# Side-chain recognition in a minibinder for a Methylobacterium DUF6883 protein

The target is a DUF6883 domain-containing protein from Methylobacterium.

Target sequence: MRDRVPPRIVPPAKLTDYLLRLDHPVGGSKAAFFQALGFSDSHLDVITAALIAHPDHNPVAEIERDRWGTRCVVRCRIRTPDGRDPCILTVWIVPPNETDVRLVTAYPDELR

Starting binder sequence: NIIIVRSYKKELRSVIKEARALLQDDDGDAELFLIDLDTGIGQTDSASLLLFYINRAKAVLKKLKIKAAQ

In silico complex, binder last:
Amino acid sequence: MRDRVPPRIVPPAKLTDYLLRLDHPVGGSKAAFFQALGFSDSHLDVITAALIAHPDHNPVAEIERDRWGTRCVVRCRIRTPDGRDPCILTVWIVPPNETDVRLVTAYPDELR
Amino acid sequence: NIIIVRSYKKELRSVIKEARALLQDDDGDAELFLIDLDTGIGQTDSASLLLFYINRAKAVLKKLKIKAAQ
Repeated sequence: MRDRVPPRIVPPAKLTDYLLRLDHPVGGSKAAFFQALGFSDSHLDVITAALIAHPDHNPVAEIERDRWGTRCVVRCRIRTPDGRDPCILTVWIVPPNETDVRLVTAYPDELR
Repeated sequence: NIIIVRSYKKELRSVIKEARALLQDDDGDAELFLIDLDTGIGQTDSASLLLFYINRAKAVLKKLKIKAAQ
């Protein structure tokens, strides 16, 4: 019966301009975190696949719906090239009248 | 300094709340950015990052106030 799940999208600019950009004034510490785990801005397919899979391997921690769409927060382990598989938090959105699930942001989630 | 961190988180929440109140239907990108900053409140205890987040949120708020006045 279940024959399709809406695609999850990680916009490439979110990766290159933010999550992996070491000199980004807001996200630079995030970029250091992801690159230390073995993710590279030379191989965006690797981090894209890891982020897309994160909701498949972890429970949804929060769901919120409002006029901007449906938002989901997913916590914990992400599969990483260095094998440490640390906890992260990813936030996803389905905007109103759309079916695609889009990444909003990702943060480290190690014992804050 | 935990007192400064708590103060910055309170200020950031306040600026985000004010900005969200001014969002119009075509401000979806601004809403996504505000969600990112709001998520950051729970995920960082760095005073310097929180101060930077505050300044970014205030820039968004300024743009929204200018738009609302037109």

Nothing here rests on measurement; every structure and every outcome is a prediction.

## 1. Glu31→Ile

Glu31, in the binder's second helix, rests against target Trp68 and forms a salt bridge with Arg71, but also lies near the like-charged Asp66. Compared with the starting design, the Glu31→Ile mutant is predicted to bind worse, and it is set aside. It cannot be placed reliably on the target, so the cause is uncertain; a branched hydrocarbon may suit these charged surroundings poorly.

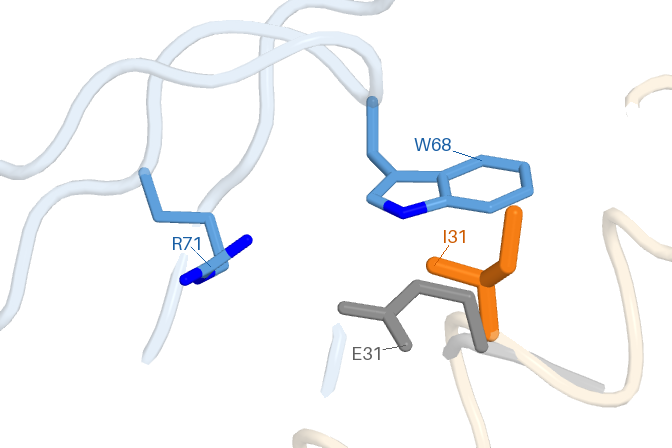
Glu31→Ile is laid onto the earlier design's pose beside target Trp68 and Arg71, with the old side chain gray, the new one orange and target residues blue. The close-ups each come from a single predicted structure, whose polar contacts are dashed; some don't hold up in repeat predictions, and the text doesn't count them.

## 2. Glu31→Asn

The same glutamate, beside target Asp66, Trp68 and Arg71, now becomes a shorter, neutral amide. With Glu31→Asn, the binder is expected to bind better, and the substitution is kept. Asn31 retains the Trp68 contact and sheds both the salt bridge and the repulsion from Asp66. Binder Arg20 no longer lies close to target Arg71, and binder Gln43 gains contact with target Leu89. Relief of like-charge pairs probably outweighs the lost bridge.

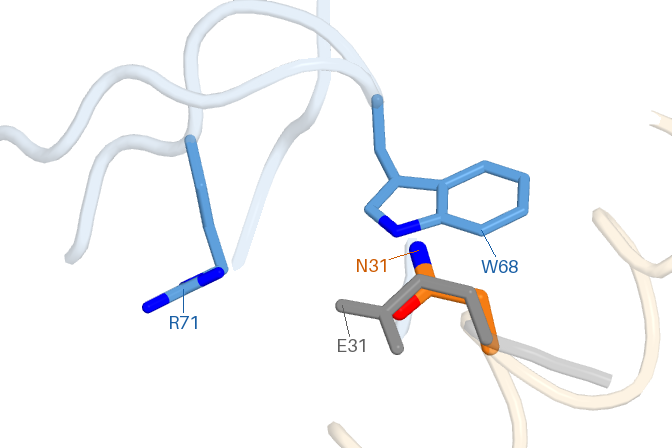
Glu31→Asn is shown with target Trp68 and Arg71.

## 3. Gln43→His

Binder Gln43, in helix 2, lies against target Leu89 and Tyr107 and hydrogen-bonds to Asp109 and the Pro108 backbone. In the prediction, the Gln43→His mutant performs worse than the best design so far, so glutamine stays. No dependable bound arrangement emerges. A rigid ring may be unable to reproduce the bonds of a flexible amide.

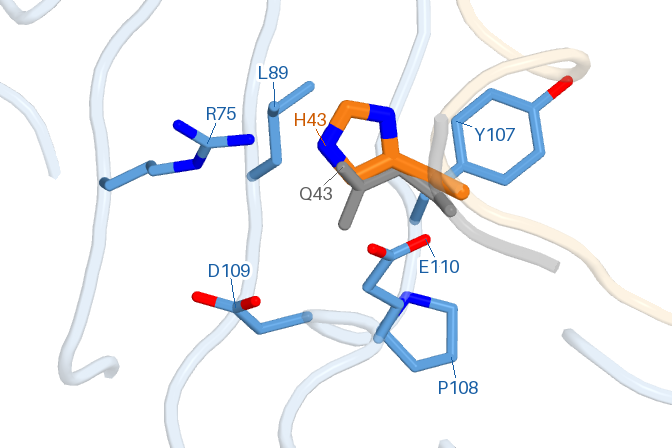
Gln43→His is shown with target Arg75, Leu89 and Tyr107 through Glu110.

## 4. Phe52→Lys

Phe52, in binder helix 3, leans on Pro25 in a target loop. Introduced into the best design so far, Phe52→Lys produces a large gain in predicted binding and is carried forward. Lys52 only grazes target Pro25 and Val26, so contacts do not explain the gain. Possibly this peripheral position suits a water-loving side chain better than an aromatic ring.

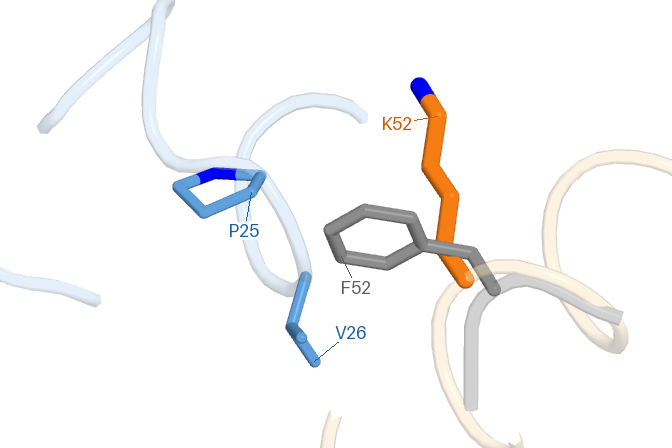
Phe52→Lys appears beside target Pro25 and Val26.

## 5. Ile35→Gln

Ile35, in binder helix 2, packs against target Arg71 and Val104. Set against the best design so far, the Ile35→Gln mutant is predicted to bind far worse and is dropped. Its position on the target is uncertain. The likely cost is that a polar amide, which needs hydrogen-bond partners when buried, replaces hydrocarbon next to the nonpolar Val104.

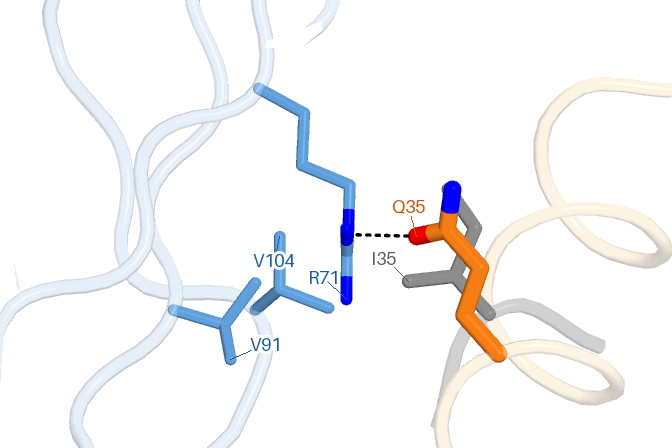
Ile35→Gln is shown with target Arg71, Val91 and Val104.

## 6. Gln43→Arg

Arginine replaces the binder glutamine that touches target Leu89 and Tyr107 and bonds to Pro108 and Asp109. If Gln43→Arg is made, binding is expected to be far worse, so glutamine remains. Arg43 keeps the Tyr107 contact and forms a salt bridge with Asp109, but loses Leu89 and the backbone bond and approaches the positive target Arg75. The ion pair apparently cannot repay the poorer fit and repulsion.

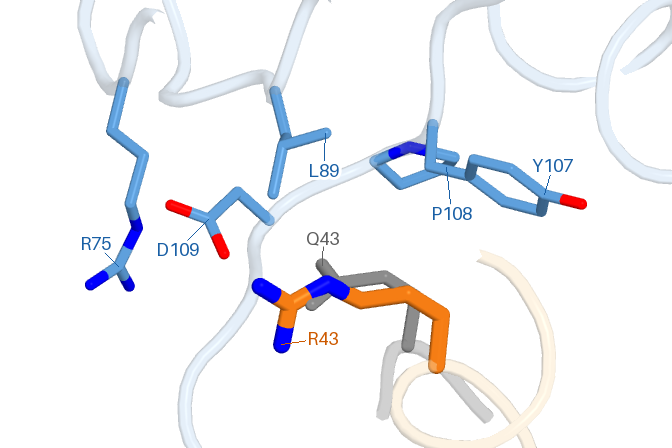
Gln43→Arg appears among target Arg75, Leu89, Tyr107, Pro108 and Asp109.

## 7. Leu49→Asp

Leu49, in binder helix 3, makes only glancing contact with target Val26 and Ser29. The Leu49→Asp mutant outperforms the best design so far in predicted binding and takes its place. Asp49 hydrogen-bonds to Ser29. The gain plausibly comes from exchanging an underused hydrophobic group for a short acceptor that reaches a polar partner.

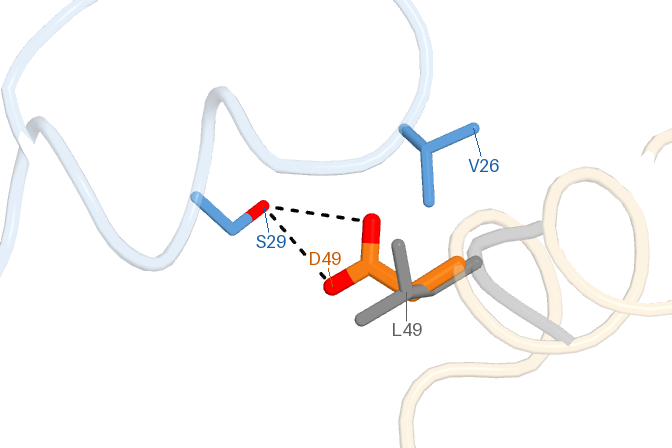
Leu49→Asp is shown with target Val26 and Ser29.

## 8. Asp27→Thr

Asp27, in a binder loop, just brushes target Trp68. Asp27→Thr produces no net change in computed binding and is not adopted. Threonine touches the tryptophan as lightly as aspartate does, which suggests that neither contributes much to recognition.

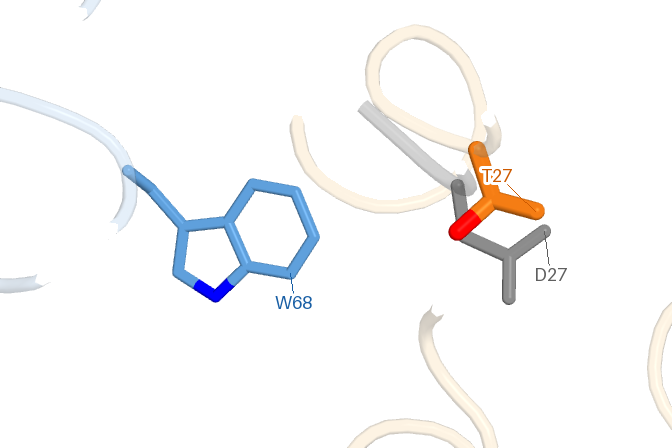
Asp27→Thr appears beside target Trp68.

## 9. Ser48→Ala

Ser48, in binder helix 3, has no lasting contact with the target. Compared with the best design so far, the Ser48→Ala mutant has equivalent predicted binding, and serine is retained. Alanine finds no partner either, although binder Thr39 gains contact with target Thr105. The serine hydroxyl seems dispensable.

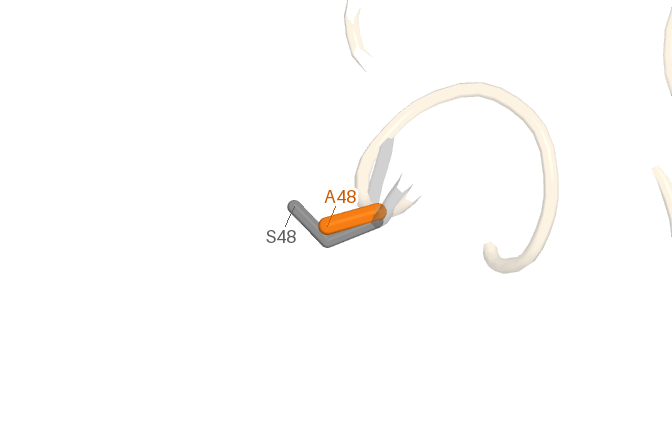
Ser48→Ala is shown with no target residue near enough to draw.

## 10. Gln43→Leu

Binder Gln43, with its packing against target Leu89 and Tyr107 and its bonds to Pro108 and Asp109, becomes a hydrocarbon of similar size. With Gln43→Leu, the binder is predicted to bind far worse, and the mutant is discarded. Leu43 touches Leu89, Tyr107 and Asp109 but makes neither hydrogen bond. Together with histidine and arginine, it suggests that the site depends on the bonding geometry of the neutral amide.

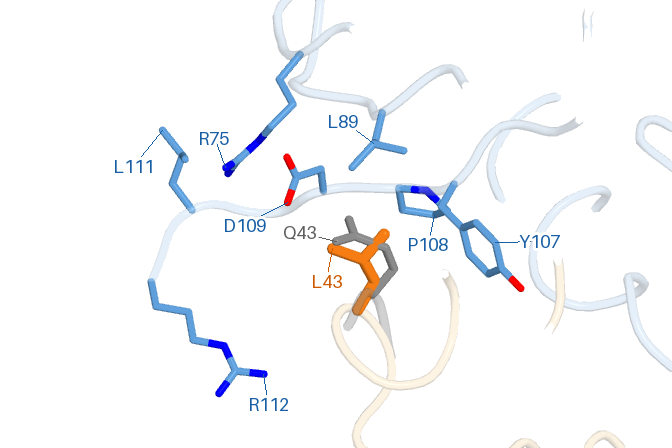
Gln43→Leu is shown with target residues including Leu89, Tyr107, Pro108 and Asp109.

## 11. Asp49→His

Binder Asp49 hydrogen-bonds to target Ser29. In modelled binding, the Asp49→His mutant falls below the best design so far, so aspartate stays. His49 rests against Ser29 without bonding to it, while binder Leu37 gains contact with target Val26. As with leucine at position 49, mere contact appears to be worth less than the hydrogen bond.

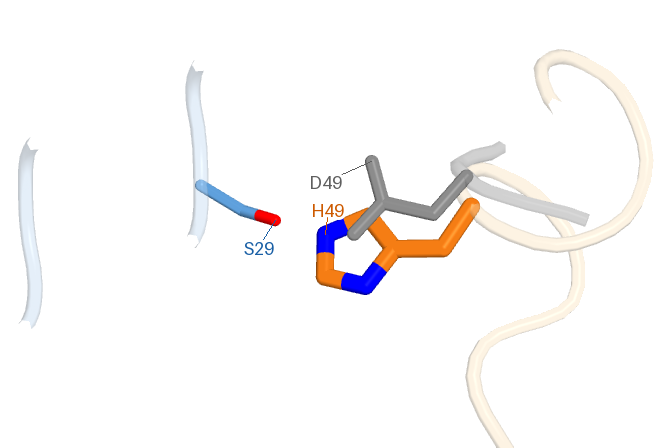
Asp49→His appears beside target Ser29.

## 12. Tyr53→Val

Tyr53, in binder helix 3, lies against target Val26. Introduced into the best design so far, Tyr53→Val produces a loss in predicted binding and is rejected. Valine still reaches Val26, but binder Leu32 loses its contact with target Val104. The larger ring may cover more surface and help seat the neighbouring helix.

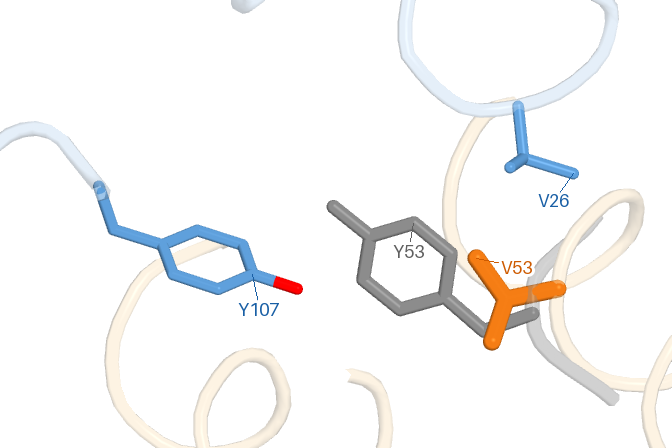
Tyr53→Val is shown with target Val26 and Tyr107.

## 13. Asp36→Glu

Asp36, in binder helix 2, hydrogen-bonds to target Tyr18, Thr105 and Tyr107 and packs against the first two. It also makes a salt bridge with Lys30 and a backbone hydrogen bond with Tyr107. Weighed against the best design so far, the Asp36→Glu mutant is predicted to bind far worse and is not kept.

Glu36 preserves most of these interactions but loses the bond to Thr105 and the non-backbone bond to Tyr107. Binder Leu32 also leaves target Val104. New contacts, from binder Thr39 to Thr105 and a backbone bond between binder Gly40 and Tyr107, do not compensate. Since the charge is unchanged, the extra methylene probably pushes the carboxylate out of register with its partners.

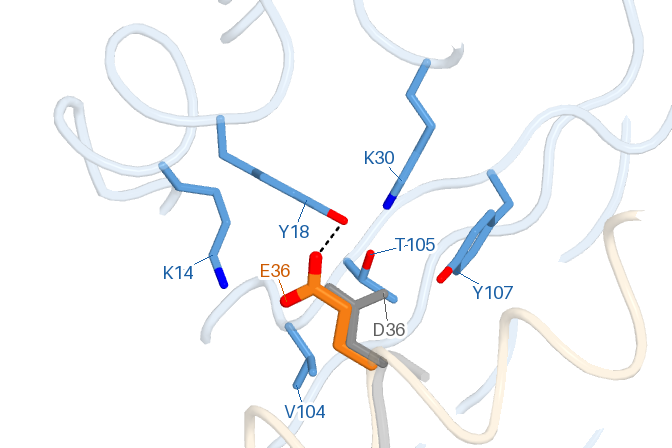
Asp36→Glu appears among target Lys14, Tyr18, Lys30, Val104, Thr105 and Tyr107.

## 14. Thr44→Ile

Thr44, in the loop after binder helix 2, scarcely reaches target Leu111. If Thr44→Ile is made, binding is expected to be worse, so threonine remains. Ile44 settles against target Tyr107, and binder Tyr53 gains a hydrogen bond to the same residue, but binder Leu32 parts from target Val104. The added contacts may come at the price of a shift in how helix 2 sits.

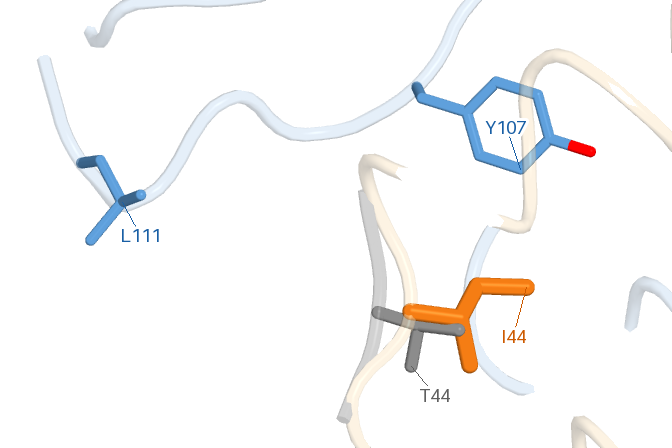
Thr44→Ile is shown with target Tyr107 and Leu111.

## 15. Gln24→Tyr

Gln24, in a binder loop, makes marginal contact with target Trp68. The Gln24→Tyr mutant is predicted to perform on par with the best design so far and is not carried forward. Tyrosine only skims target Arg67 and Trp68, while binder Thr39 picks up target Thr105. The ring apparently buries too little surface to matter.

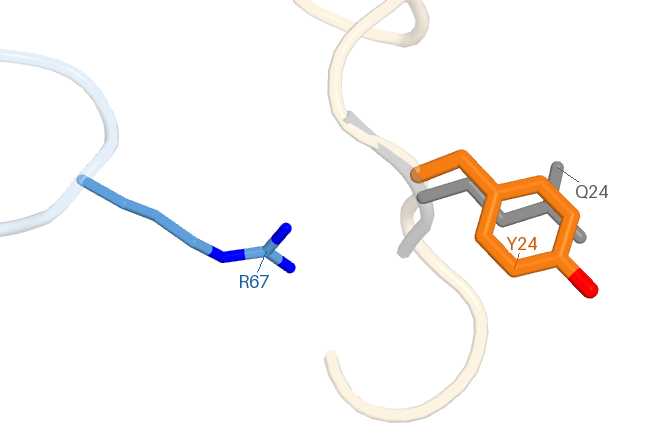
Gln24→Tyr appears beside target Arg67.

## 16. Gly42→Ser

Gly42, in binder helix 2, makes a backbone hydrogen bond with target Arg112. Gly42→Ser leaves computed binding about unchanged, and glycine is retained. Ser42 has no persistent target contact. Arg112 ends the target chain and may be mobile, which would make a bond to it cheap to lose.

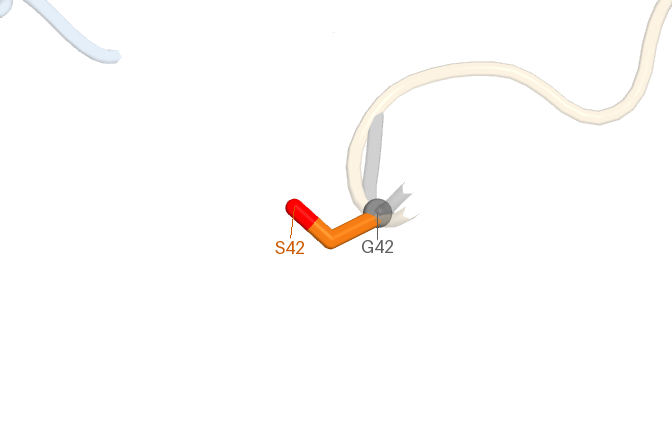
Gly42→Ser is shown with no target residue within drawing range.

## 17. Phe33→Met

Phe33 belongs to binder helix 2 but does not steadily touch the target. Compared with the best design so far, the Phe33→Met mutant is predicted to bind better, and it is adopted. Met33 has no regular target partner either, though binder Lys52 now packs against target Val26. Direct contacts offer no explanation; a more flexible side chain may let the binder's helices settle differently.

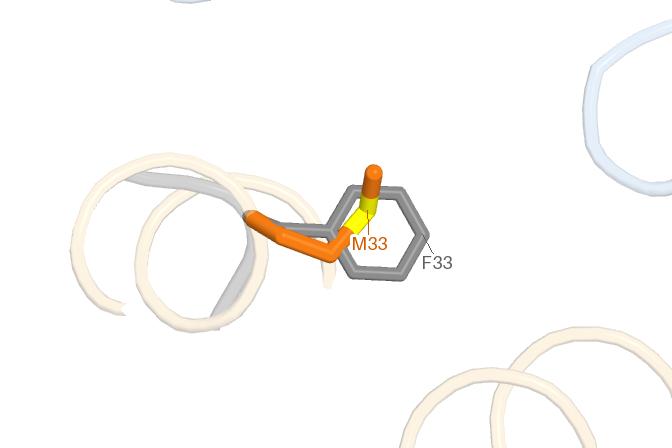
Phe33→Met is shown with no target residue close enough to include.

## 18. Asp25→Trp

Asp25, in a binder loop, forms a salt bridge with target Arg67. With Asp25→Trp, the binder is expected to bind far worse, so aspartate stays. Trp25 loses the bridge and only brushes target Trp68. The likely penalty is that a complementary charge gives way to a bulky ring with little to rest on.

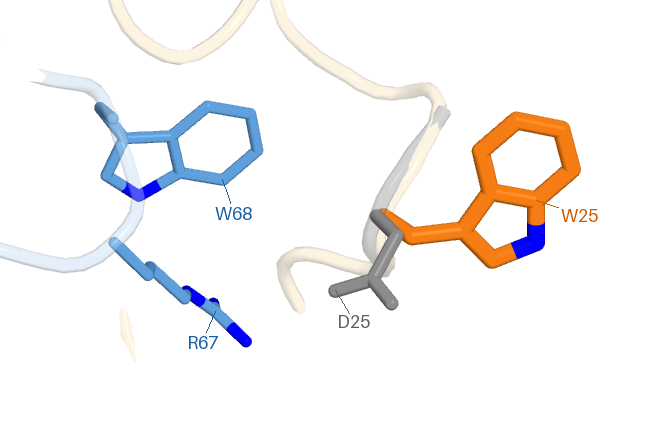
Asp25→Trp appears beside target Arg67 and Trp68.

## 19. Leu23→Ser

Leu23, in the same binder loop, makes a backbone hydrogen bond with target Arg67 and lies against Trp68. The Leu23→Ser mutant performs worse than the best design so far in predicted binding and is set aside. Serine keeps both contacts. Binder Arg20 gains a salt bridge with target Asp66 and binder Asn31 a hydrogen bond to Trp68, while binder Lys52 loses target Val26. These changes do not clearly explain the result, but serine probably covers less of the indole ring than leucine does.

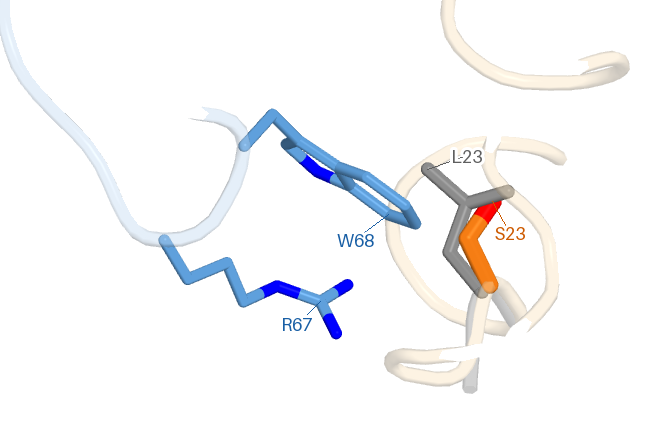
Leu23→Ser is shown with target Arg67 and Trp68.

## The resulting design

The best design overall carries Glu31→Asn, Phe33→Met, Leu49→Asp and Phe52→Lys. It is predicted to bind far better than the start, and its interface is modelled with confidence.

Final binder sequence: NIIIVRSYKKELRSVIKEARALLQDDDGDANLMLIDLDTGIGQTDSASDLLKYINRAKAVLKKLKIKAAQ

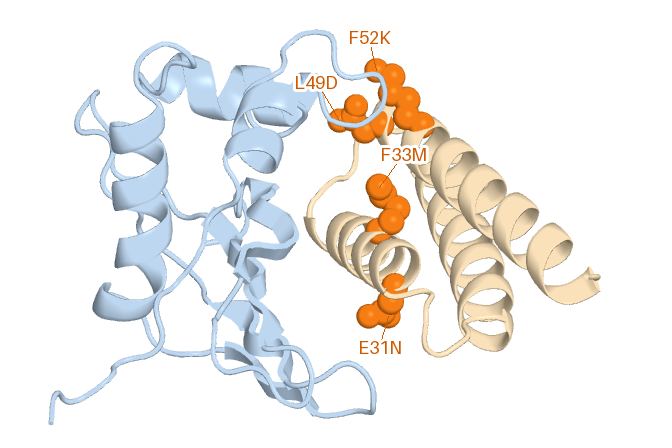
The whole final complex shows the target in pale blue, the binder in pale orange and the side chains that differ from the start as orange spheres.

## What the target asks of a binder

The predictions favor a second helix with two closely fitted polar residues. Binder Asp36 supplies a short carboxylate to target Tyr18, Lys30, Thr105 and Tyr107, and binder Gln43 a neutral amide to Asp109 and the Pro108 backbone. Hydrophobic packing accompanies them: binder Ile35 meets target Arg71 and Val104, and binder Leu32, itself never varied, meets Ile93 and Val104. At binder position 31, between opposite target charges, neutral asparagine fares better than glutamate or isoleucine.

On one flank, the predictions favor an acid at binder position 25 for target Arg67 and a sizeable nonpolar group at 23 for Trp68. On the other, they favor aspartate at 49 for target Ser29, tyrosine over valine at 53 for Val26 and Tyr107, and lysine over phenylalanine at 52. Methionine at 33 seems to help indirectly, while binder positions 24, 27, 42 and 48 each tolerate the one substitution tried.

The changes to avoid, by these predictions, are lengthening the acid at 36, replacing the amide at 43, putting a polar amide at 35, giving up the acids at 25 and 49, shrinking 23 or 53, and placing isoleucine at 44. An added salt bridge or packing contact is no assurance of better predicted binding when it costs an interaction that already fits.